Variants of a minibinder against a Janthinobacterium HPt domain

The target was an HPt domain-containing protein from Janthinobacterium.

Target sequence: MPAYRHIDPAVLFQATGHDLEMFRTLSQTYLDTSPAMFAHVEQAVRGGVAQAIVHSCHTLRGTVALLGASALVARLAELEHLVRHHGMAAAGWLDETAALVDAVALEVRRSMLDYTGAQA

Starting minibinder sequence: MEFLRRVLERLKRTPPEAWLEAIAEASEEADRLFDNAEDYEDPEEARREAFIFFLLFGPLLPPVPLDDKAAIRSAIEILDRLL

Modelled complex:
């Protein structure tokens, strides 16, 4: 069974050059900043404003790209594509994506413990 | 880390009242690094730079720009430590 279902912390760790301090700092920064970025996505989707949806999804996608969060990346990219072609978020998209964002955050917290806290 | 060093140097010489505009302008290059990473000499470095930029400054960008000077100062300090 994989230790992580929603991220791959080895991706970020490799991107840091195997620097545990940088890995910790970037992981903590994600936890500190991502709630605001997802709130922007929620506001944009609820407001139905195409430019706001594309921009907010793009920013969050850039932020999660090196976490190895493939499902979340794909979900954000799908909405960007849909909205650029005059579509809209499917019913339930916000609830499903919020659950995925929560799952990613929980696994990021666990990865910090696995890499820097308990294994030092 | 040429891009992130340029961002840091610019913000250090920019008065706080103009930080948000400087960050928004820099975000255009961050978008290119992210979207067009394969056009750069080192695509993995381009992706890493964009990732760090969006992590630090993403909450401050459109669609809901936030002129929070304490948050921007904190982001500058983290960036300085990383470089």
């Amino acid at each position: 069974m994989p230790a992580y279902r929603h991220i791959d912390p080895a991706v970020l760790f490799q991107a840091t050059g195997h620097d545990l301090e940088m890995f910790r700092t970037l992981s903590q920064t994600y936890l500190d900043t991502s709630p605001a970025m997802f709130a922007h996505v929620e506001q944009a989707v609820r407001g139905g404003v195409a430019q706001a949806i594309v921009h907010s999804c793009h920013t969050l996608r850039g932020t999660v790209a090196l976490l190895g969060a493939s499902a979340l990346v794909a979900r954000l990219a799908e909405l960007e594509h849909l909205v650029r072609h005059h579509g809209m978020a499917a019913a339930g998209w916000l609830d499903e994506t919020a659950a995925l964002v929560d799952a990613v955050a929980l696994e990021v917290r666990r990865s910090m413990l696995d890499y820097t806290g308990a294994q030092a | 880390m040429e891009f992130l060093r340029r961002v840091l140097e610019r913000l250090k010489r920019t008065p706080p009242e103009a930080w948000l505009e400087a960050i928004a302008e820099a975000s255009e290059e961050a978008d290119r690094l992210f979207d067009n990473a394969e056009d750069y000499e080192d695509p993995e470095e381009a992706r890493r730079e964009a990732f760090i930029f969006f992590l630090l400054f993403g909450p401050l960008l459109p669609p809901v720009p936030l002129d929070d000077k304490a948050a921007i100062r904190s982001a500058i300090e983290i960036l300085d430590r990383l470089l």

All structures and binding outcomes described here were computed, and none was measured.

1. The edit p.Leu82Lys replaced a leucine in the binder's fourth helix that rested against target Met22 and Leu26. Our calculations indicated that it strongly disfavored complex formation relative to the starting design, which remained the baseline. Lys82 only grazed Met22, and binder Pro63 lost its contacts with target Ala52 and Ser56. A charged side chain was probably a poor partner for two nonpolar residues.

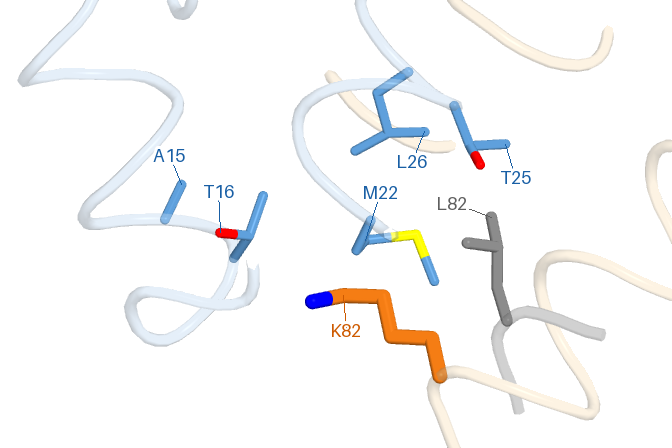
The p.Leu82Lys site, with the old side chain in gray, the new one in orange, and target residues including Met22, Thr25 and Leu26 in blue. Throughout, dashed lines are the polar contacts of just the one model drawn; the text goes by what most predictions agree on, which may be fewer bonds.

2. The paired edits p.Phe54Tyr/p.Leu55Ile changed neighbors in the binder's third helix. Phe54 lay against target Gly62, while Leu55 touched target Leu26, Thr29, Tyr30 and Thr63 and hydrogen-bonded through its backbone to Thr33. Predicted affinity came out ahead of the baseline, and both edits were carried forward. The new residues kept those contacts, and binder Phe51 gained one with target Leu26. A subtle improvement in fit may have been responsible, though neither edit could be credited alone.

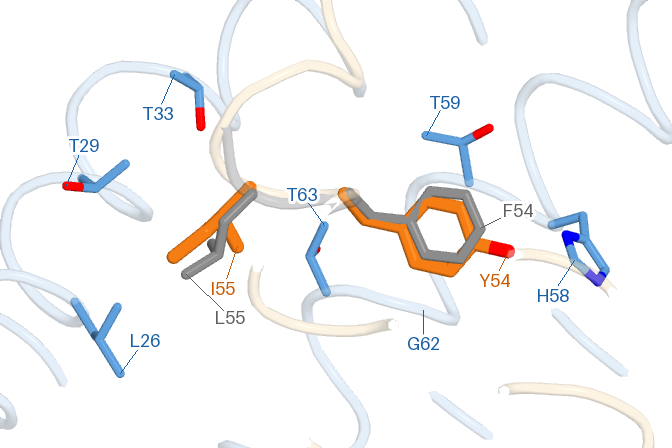
The p.Phe54Tyr/p.Leu55Ile sites, with target residues including Leu26, Thr29, Thr33, Gly62 and Thr63.

3. In p.Phe34Trp/p.Gly58Asn, two binder residues grew. Phe34, in the second helix, had contacted target His58, Arg61, Gly62 and Ala65, and Gly58, in the third, had just brushed target Met37, His40 and Thr59. The model suggested much lower affinity, and the pair was dropped. Asn58 met target Thr59, but Trp34 found no lasting partner, and binder Asp31 and Asp35 both let go of target His58. Added bulk at either site could have displaced the second helix.

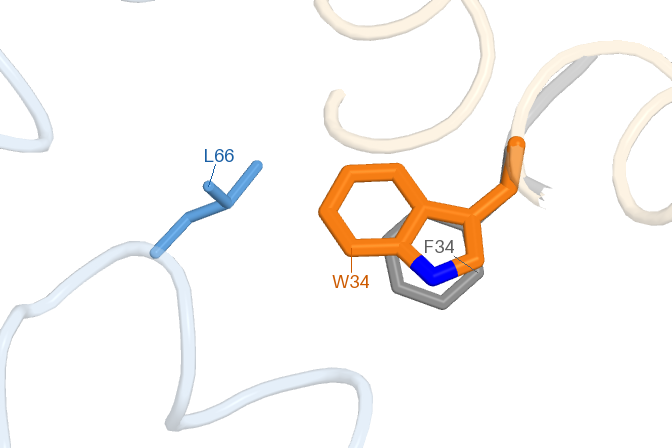
The p.Phe34Trp site and target Leu66, with the previous binder superimposed on the new pose.

4. Binder Ile52, in the third helix, leaned on target Leu26 before the edit p.Ile52Arg. The resulting design was predicted to be a far looser binder than the baseline and was set aside. Arg52 still reached Leu26, and binder Tyr54 picked up target Thr59, but binder Arg48 lost its hydrogen bond to the backbone of target Ala15. The likely cost was a charge placed against a nonpolar surface, one helical turn from another arginine.

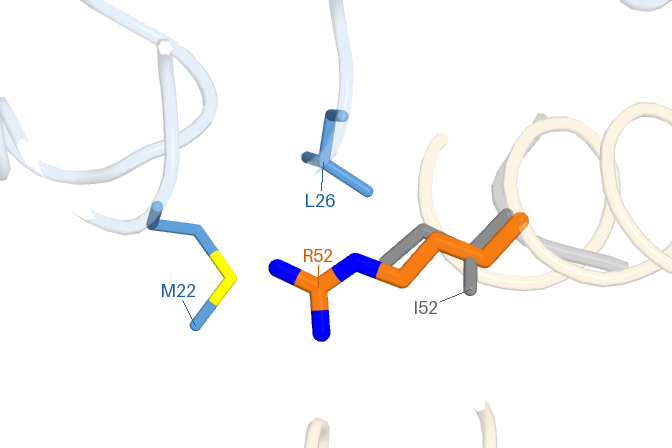
The p.Ile52Arg site beside target Met22 and Leu26.

5. The variant p.Ile55Phe/p.Pro63Val combined a helix edit with a loop edit. Binder Ile55 sat among target Leu26, Thr29, Tyr30 and Thr63, and binder Pro63 touched target Ala52 and Ser56. This variant was computed to be a much weaker binder, so the baseline stood. No reliable pose emerged from which to read contacts. The ring may have crowded the site around position 55, or the loop may have missed proline's rigidity, but the two effects could not be separated.

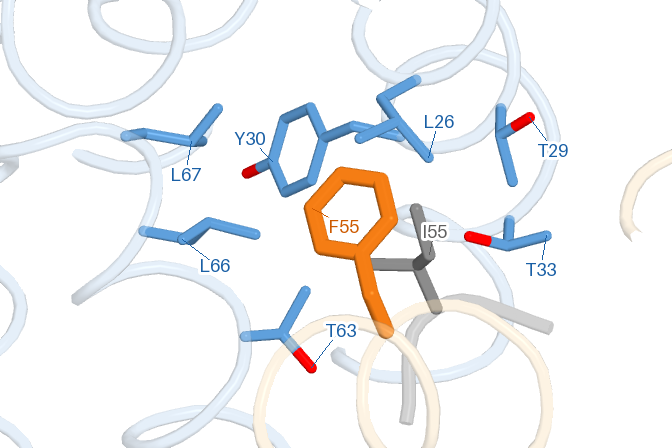
The p.Ile55Phe site, with target residues including Leu26, Thr29, Tyr30 and Thr63.

6. The edit p.Val64Tyr altered a binder loop residue whose only partner was target His40. Predicted binding improved, and Tyr64 joined the baseline. It lay against target His40, Gln43 and Ala44, with one hydrogen bond from its own backbone to His40 and another to the backbone of Ala44. Elsewhere, binder Arg81 gained a hydrogen bond to target Thr25. Tyrosine's long ring and polar tip probably let it use surface beyond valine's reach.

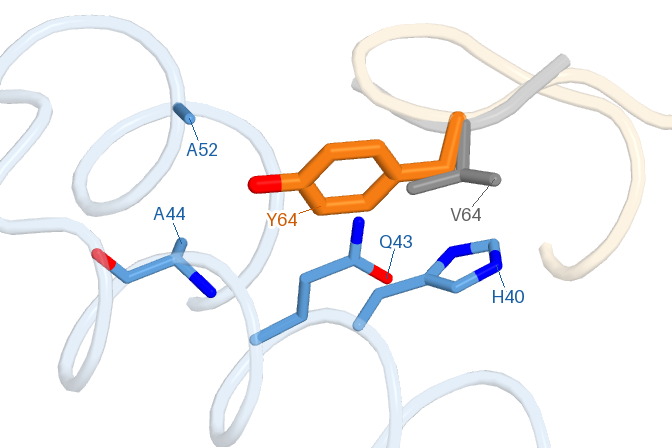
The p.Val64Tyr site with target His40, Gln43, Ala44 and Ala52.

7. With p.Phe34Arg, a positive side chain replaced the binder ring that covered target His58, Arg61 and Gly62. The calculations indicated that this heavily disfavored complex formation, and it was not kept. Arg34 held on to His58 alone and sat close to the positive charge of target Arg61. Repulsion between the two arginines was a plausible cause.

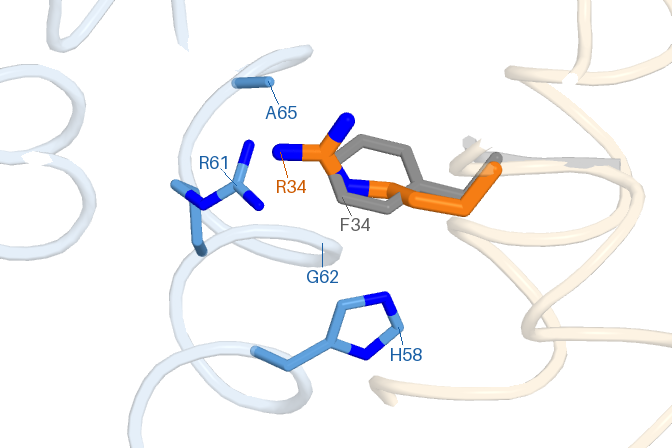
The p.Phe34Arg site with target His58, Arg61, Gly62 and Ala65.

8. The edit p.Pro63Asp changed the binder's loop proline, which in this baseline touched target Ala52. Modelled affinity came out far behind, and proline stayed. Asp63 only skimmed target Gln51, Ala52 and His55, while its neighbor Tyr64 lost its contacts with target Gln43 and Ala44, including the hydrogen bond to the latter. Proline restricts the backbone, so it may have held the loop in a shape that presented Tyr64 to the target.

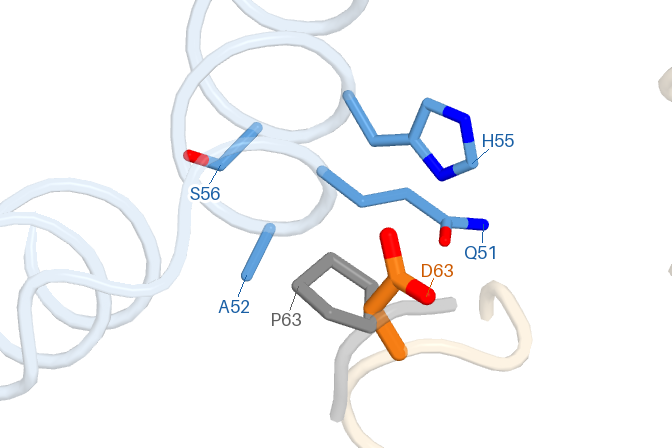
The p.Pro63Asp site with target Gln51, Ala52, His55 and Ser56.

9. In p.Arg48Trp, the binder's third helix gave up the arginine that hydrogen-bonded to the backbone of target Ala15. The model left affinity about where it was, and the baseline was unchanged. Trp48 spread across target Ala15, Thr16, Met22, Leu26 and Leu66. However, binder Phe51 and Ile52 lost target Leu26, and binder Ile55 lost target Tyr30. The large ring appeared to gain its contacts at its neighbors' expense.

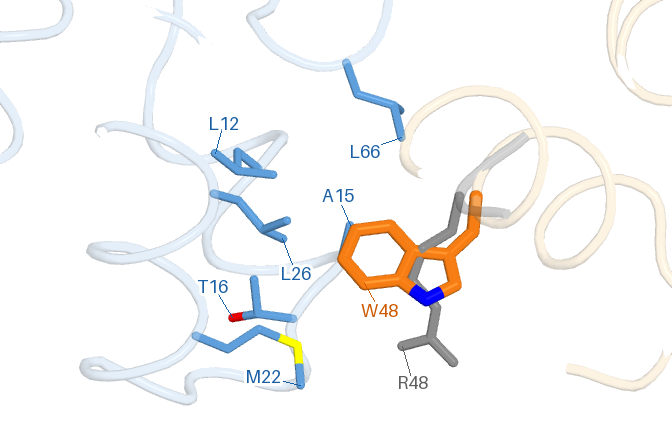
The p.Arg48Trp site, with target residues including Ala15, Thr16, Met22, Leu26 and Leu66.

10. The edit p.Arg81Glu reversed the charge of a residue in the binder's fourth helix that hydrogen-bonded to target Thr25. The resulting design was predicted to bind about as tightly as the baseline, which was retained. Glu81 made no persistent contact with the target. The hydrogen bond was probably worth little, as is common where water can take a partner's place.

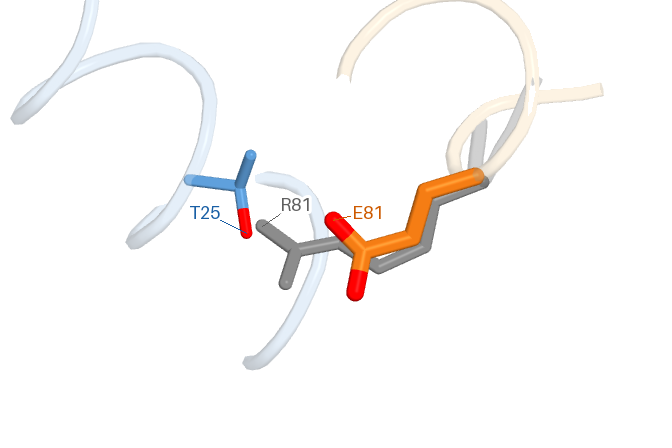
The p.Arg81Glu site and target Thr25.

11. The edit p.Leu82Ile moved the branch point of the binder side chain resting on target Met22 and Leu26. This variant was essentially no different from the baseline in computed binding and was not adopted. Ile82 touched both residues only lightly, and binder Arg81 lost its bond to target Thr25. Set beside the lysine variant, this suggested that nonpolar character mattered more here than close packing.

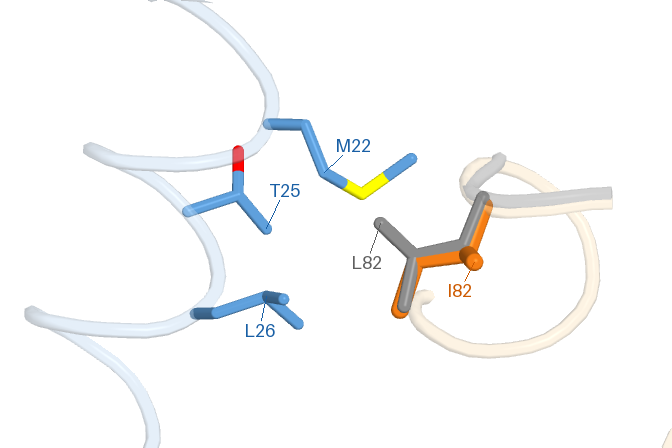
The p.Leu82Ile site with target Met22, Thr25 and Leu26.

12. The pair p.Ile55Tyr/p.Arg81Ser replaced binder Ile55, nestled among target Leu26, Thr29, Tyr30 and Thr63, and binder Arg81, the partner of target Thr25. Predicted binding suffered badly, and both edits were discarded. The model could not place the binder with any certainty. Because position 81 had tolerated glutamate, suspicion fell on an aromatic ring being too large for position 55, although that edit was never tested alone.

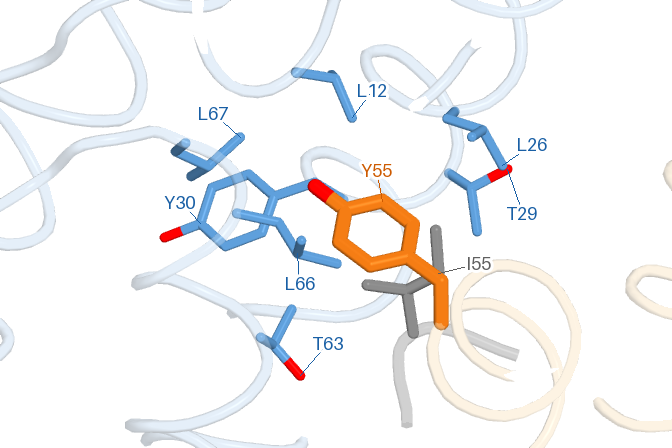
The p.Ile55Tyr site, with target residues including Leu26, Thr29, Tyr30 and Thr63.

13. The edit p.Asp80Glu lengthened an acidic side chain in the binder's fourth helix that had no regular contact with the target. Our calculations indicated that it was roughly neutral toward complex formation, so Asp80 remained. Glu80 likewise found no partner, although binder Phe51 gained a contact with target Leu67. Keeping the same charge outside the interface presumably changed little that mattered.

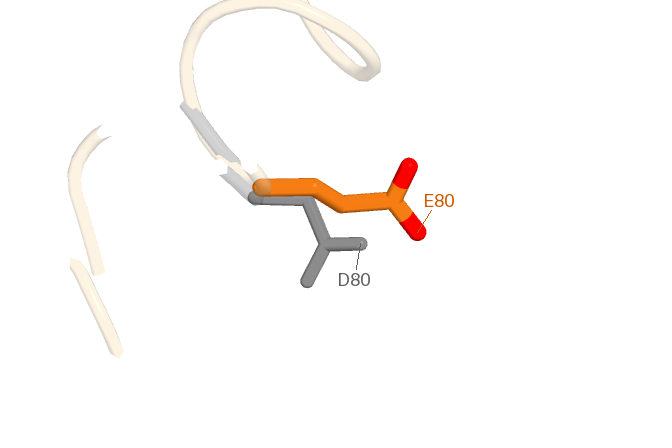
The p.Asp80Glu site, with no target residue near enough to be drawn.

14. In p.Phe51Leu, the binder's third helix exchanged a ring that contacted target Leu12, Leu26, Thr63 and Leu66 for a smaller side chain. Predicted affinity fell far behind the baseline, and Phe51 was kept. Leu51 retained Leu66 but otherwise shifted to target Gly62 and Ala65. Binder Ile52 lost target Leu26, binder Ile55 traded target Tyr30 for Leu66, and binder Tyr64 lost its hydrogen bond to target Ala44. Leucine seemed too short to span this leucine-rich patch, with effects that spread along the interface.

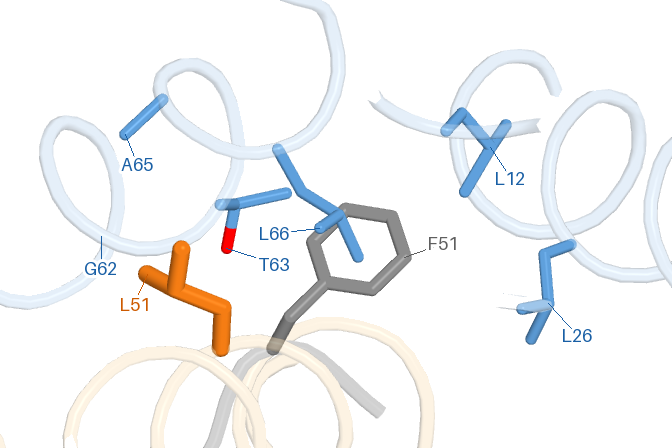
The p.Phe51Leu site with target Leu12, Leu26, Gly62, Thr63, Ala65 and Leu66.

15. The edit p.Asp31Leu put a nonpolar side chain in the binder's second helix, where aspartate had lain against target His58. The model suggested that affinity ended up much lower, and the edit was dropped. Leu31 still touched His58, but binder Ile55 lost target Tyr30, binder Pro59 lost target Ala36, and binder Tyr64 lost its hydrogen bond to target Ala44. The histidine may prefer an acidic neighbor, though the local contacts did not explain so large an effect.

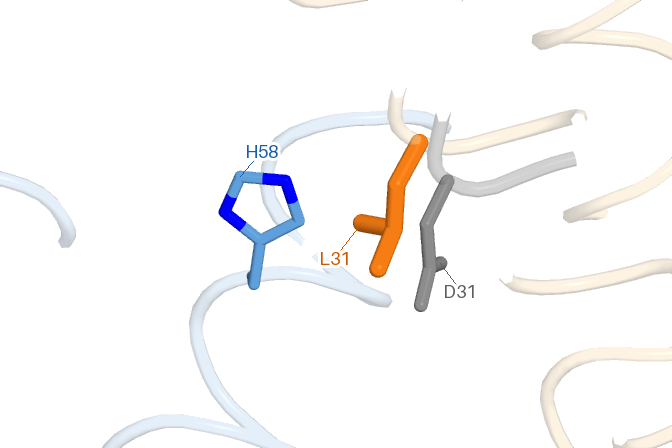
The p.Asp31Leu site beside target His58.

16. With p.Arg48Leu, a medium-sized nonpolar residue replaced the binder arginine that hydrogen-bonded to the backbone of target Ala15. The resulting design was predicted to be a tighter binder and became the baseline. Leu48 settled against target Ala15 and Leu66, while binder Phe51 added target Leu67 and binder Tyr54 added target Thr59 and Thr63. Leucine probably suited this nonpolar surface while being compact enough, unlike tryptophan, to leave its neighbors' contacts intact.

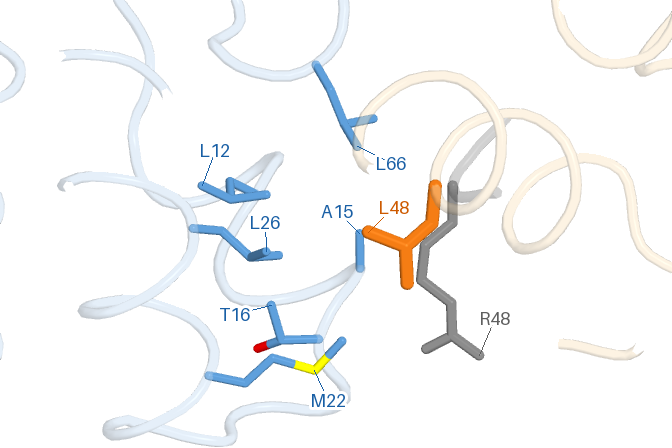
The p.Arg48Leu site, with target residues including Leu12, Ala15, Leu26 and Leu66.

17. The edit p.Ile78Leu reshaped a residue in the binder's fourth helix that made glancing contact with target Thr25 and Thr29. This variant was about level with the baseline in predicted binding and was not carried forward. Leu78 rested against Thr29, and binder Phe34 gained target Ala65. These small adjustments apparently added little.

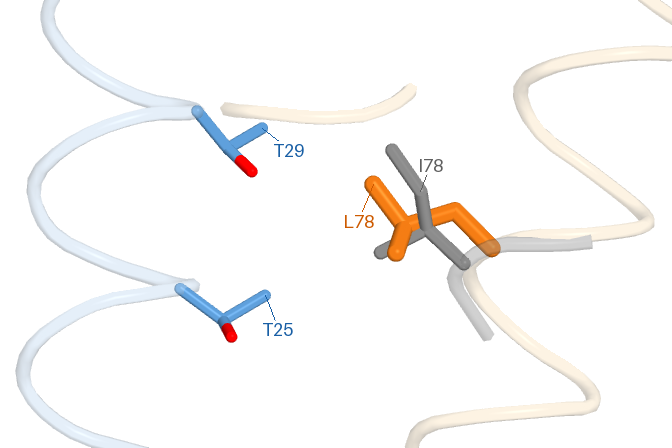
The p.Ile78Leu site with target Thr25 and Thr29.

18. In p.Phe34Asn, a small, neutral, polar residue replaced the binder ring lying over target His58, Arg61 and Gly62. Computed binding was largely unaffected, and the baseline kept Phe34. Asn34 made only faint contact with His58 and Gly62. The ring's packing therefore seemed dispensable, which suggested that arginine's penalty here had come from its charge or length.

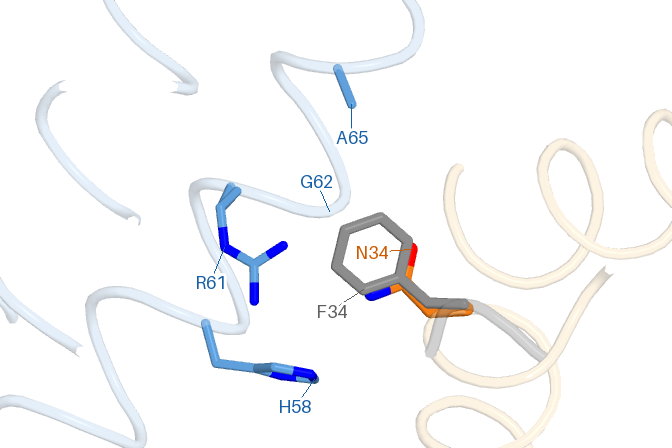
The p.Phe34Asn site with target His58, Arg61, Gly62 and Ala65.

The best design overall carried p.Arg48Leu/p.Phe54Tyr/p.Leu55Ile/p.Val64Tyr. It ranked far above the starting design in predicted binding, and its interface was modelled with confidence.

Final sequence: MEFLRRVLERLKRTPPEAWLEAIAEASEEADRLFDNAEDYEDPEEARLEAFIFYILFGPLLPPYPLDDKAAIRSAIEILDRLL

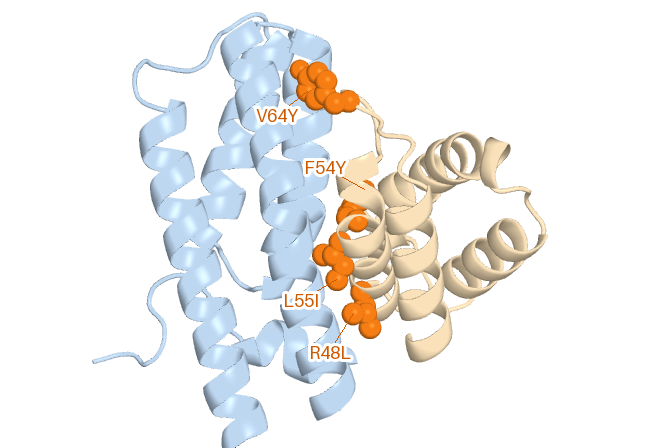
The whole final complex, with the target in pale blue, the binder in pale orange and the side chains from p.Arg48Leu/p.Phe54Tyr/p.Leu55Ile/p.Val64Tyr as orange spheres.

For this target, the predictions favored a largely nonpolar third helix with carefully sized side chains. That meant leucine at binder position 48 against target Ala15 and Leu66, phenylalanine at 51 among the target's leucines, and isoleucine at 52 against target Leu26. Binder Tyr54 and Ile55 were favored as a pair, both touching target Thr63, with binder Pro59 extending the contact to target Thr33, Ala36 and Met37. In the following loop, the model preferred proline at 63 and a tyrosine at 64 that reached target His40, Gln43 and Ala44.

On the flanks, the predictions favored keeping binder Asp31 beside target His58, to which binder Asp35 also hydrogen-bonded, and a nonpolar residue at binder position 82. Position 34 accepted phenylalanine or asparagine, and positions 78, 80 and 81 tolerated the single edits tried. The choices to avoid in the binder were positive charge at 34, 52 or 82, leucine at 31 or 51, and aspartate at 63. Aromatic rings at 55 and added bulk at 34 or 58 also looked risky, though that evidence came only from paired edits.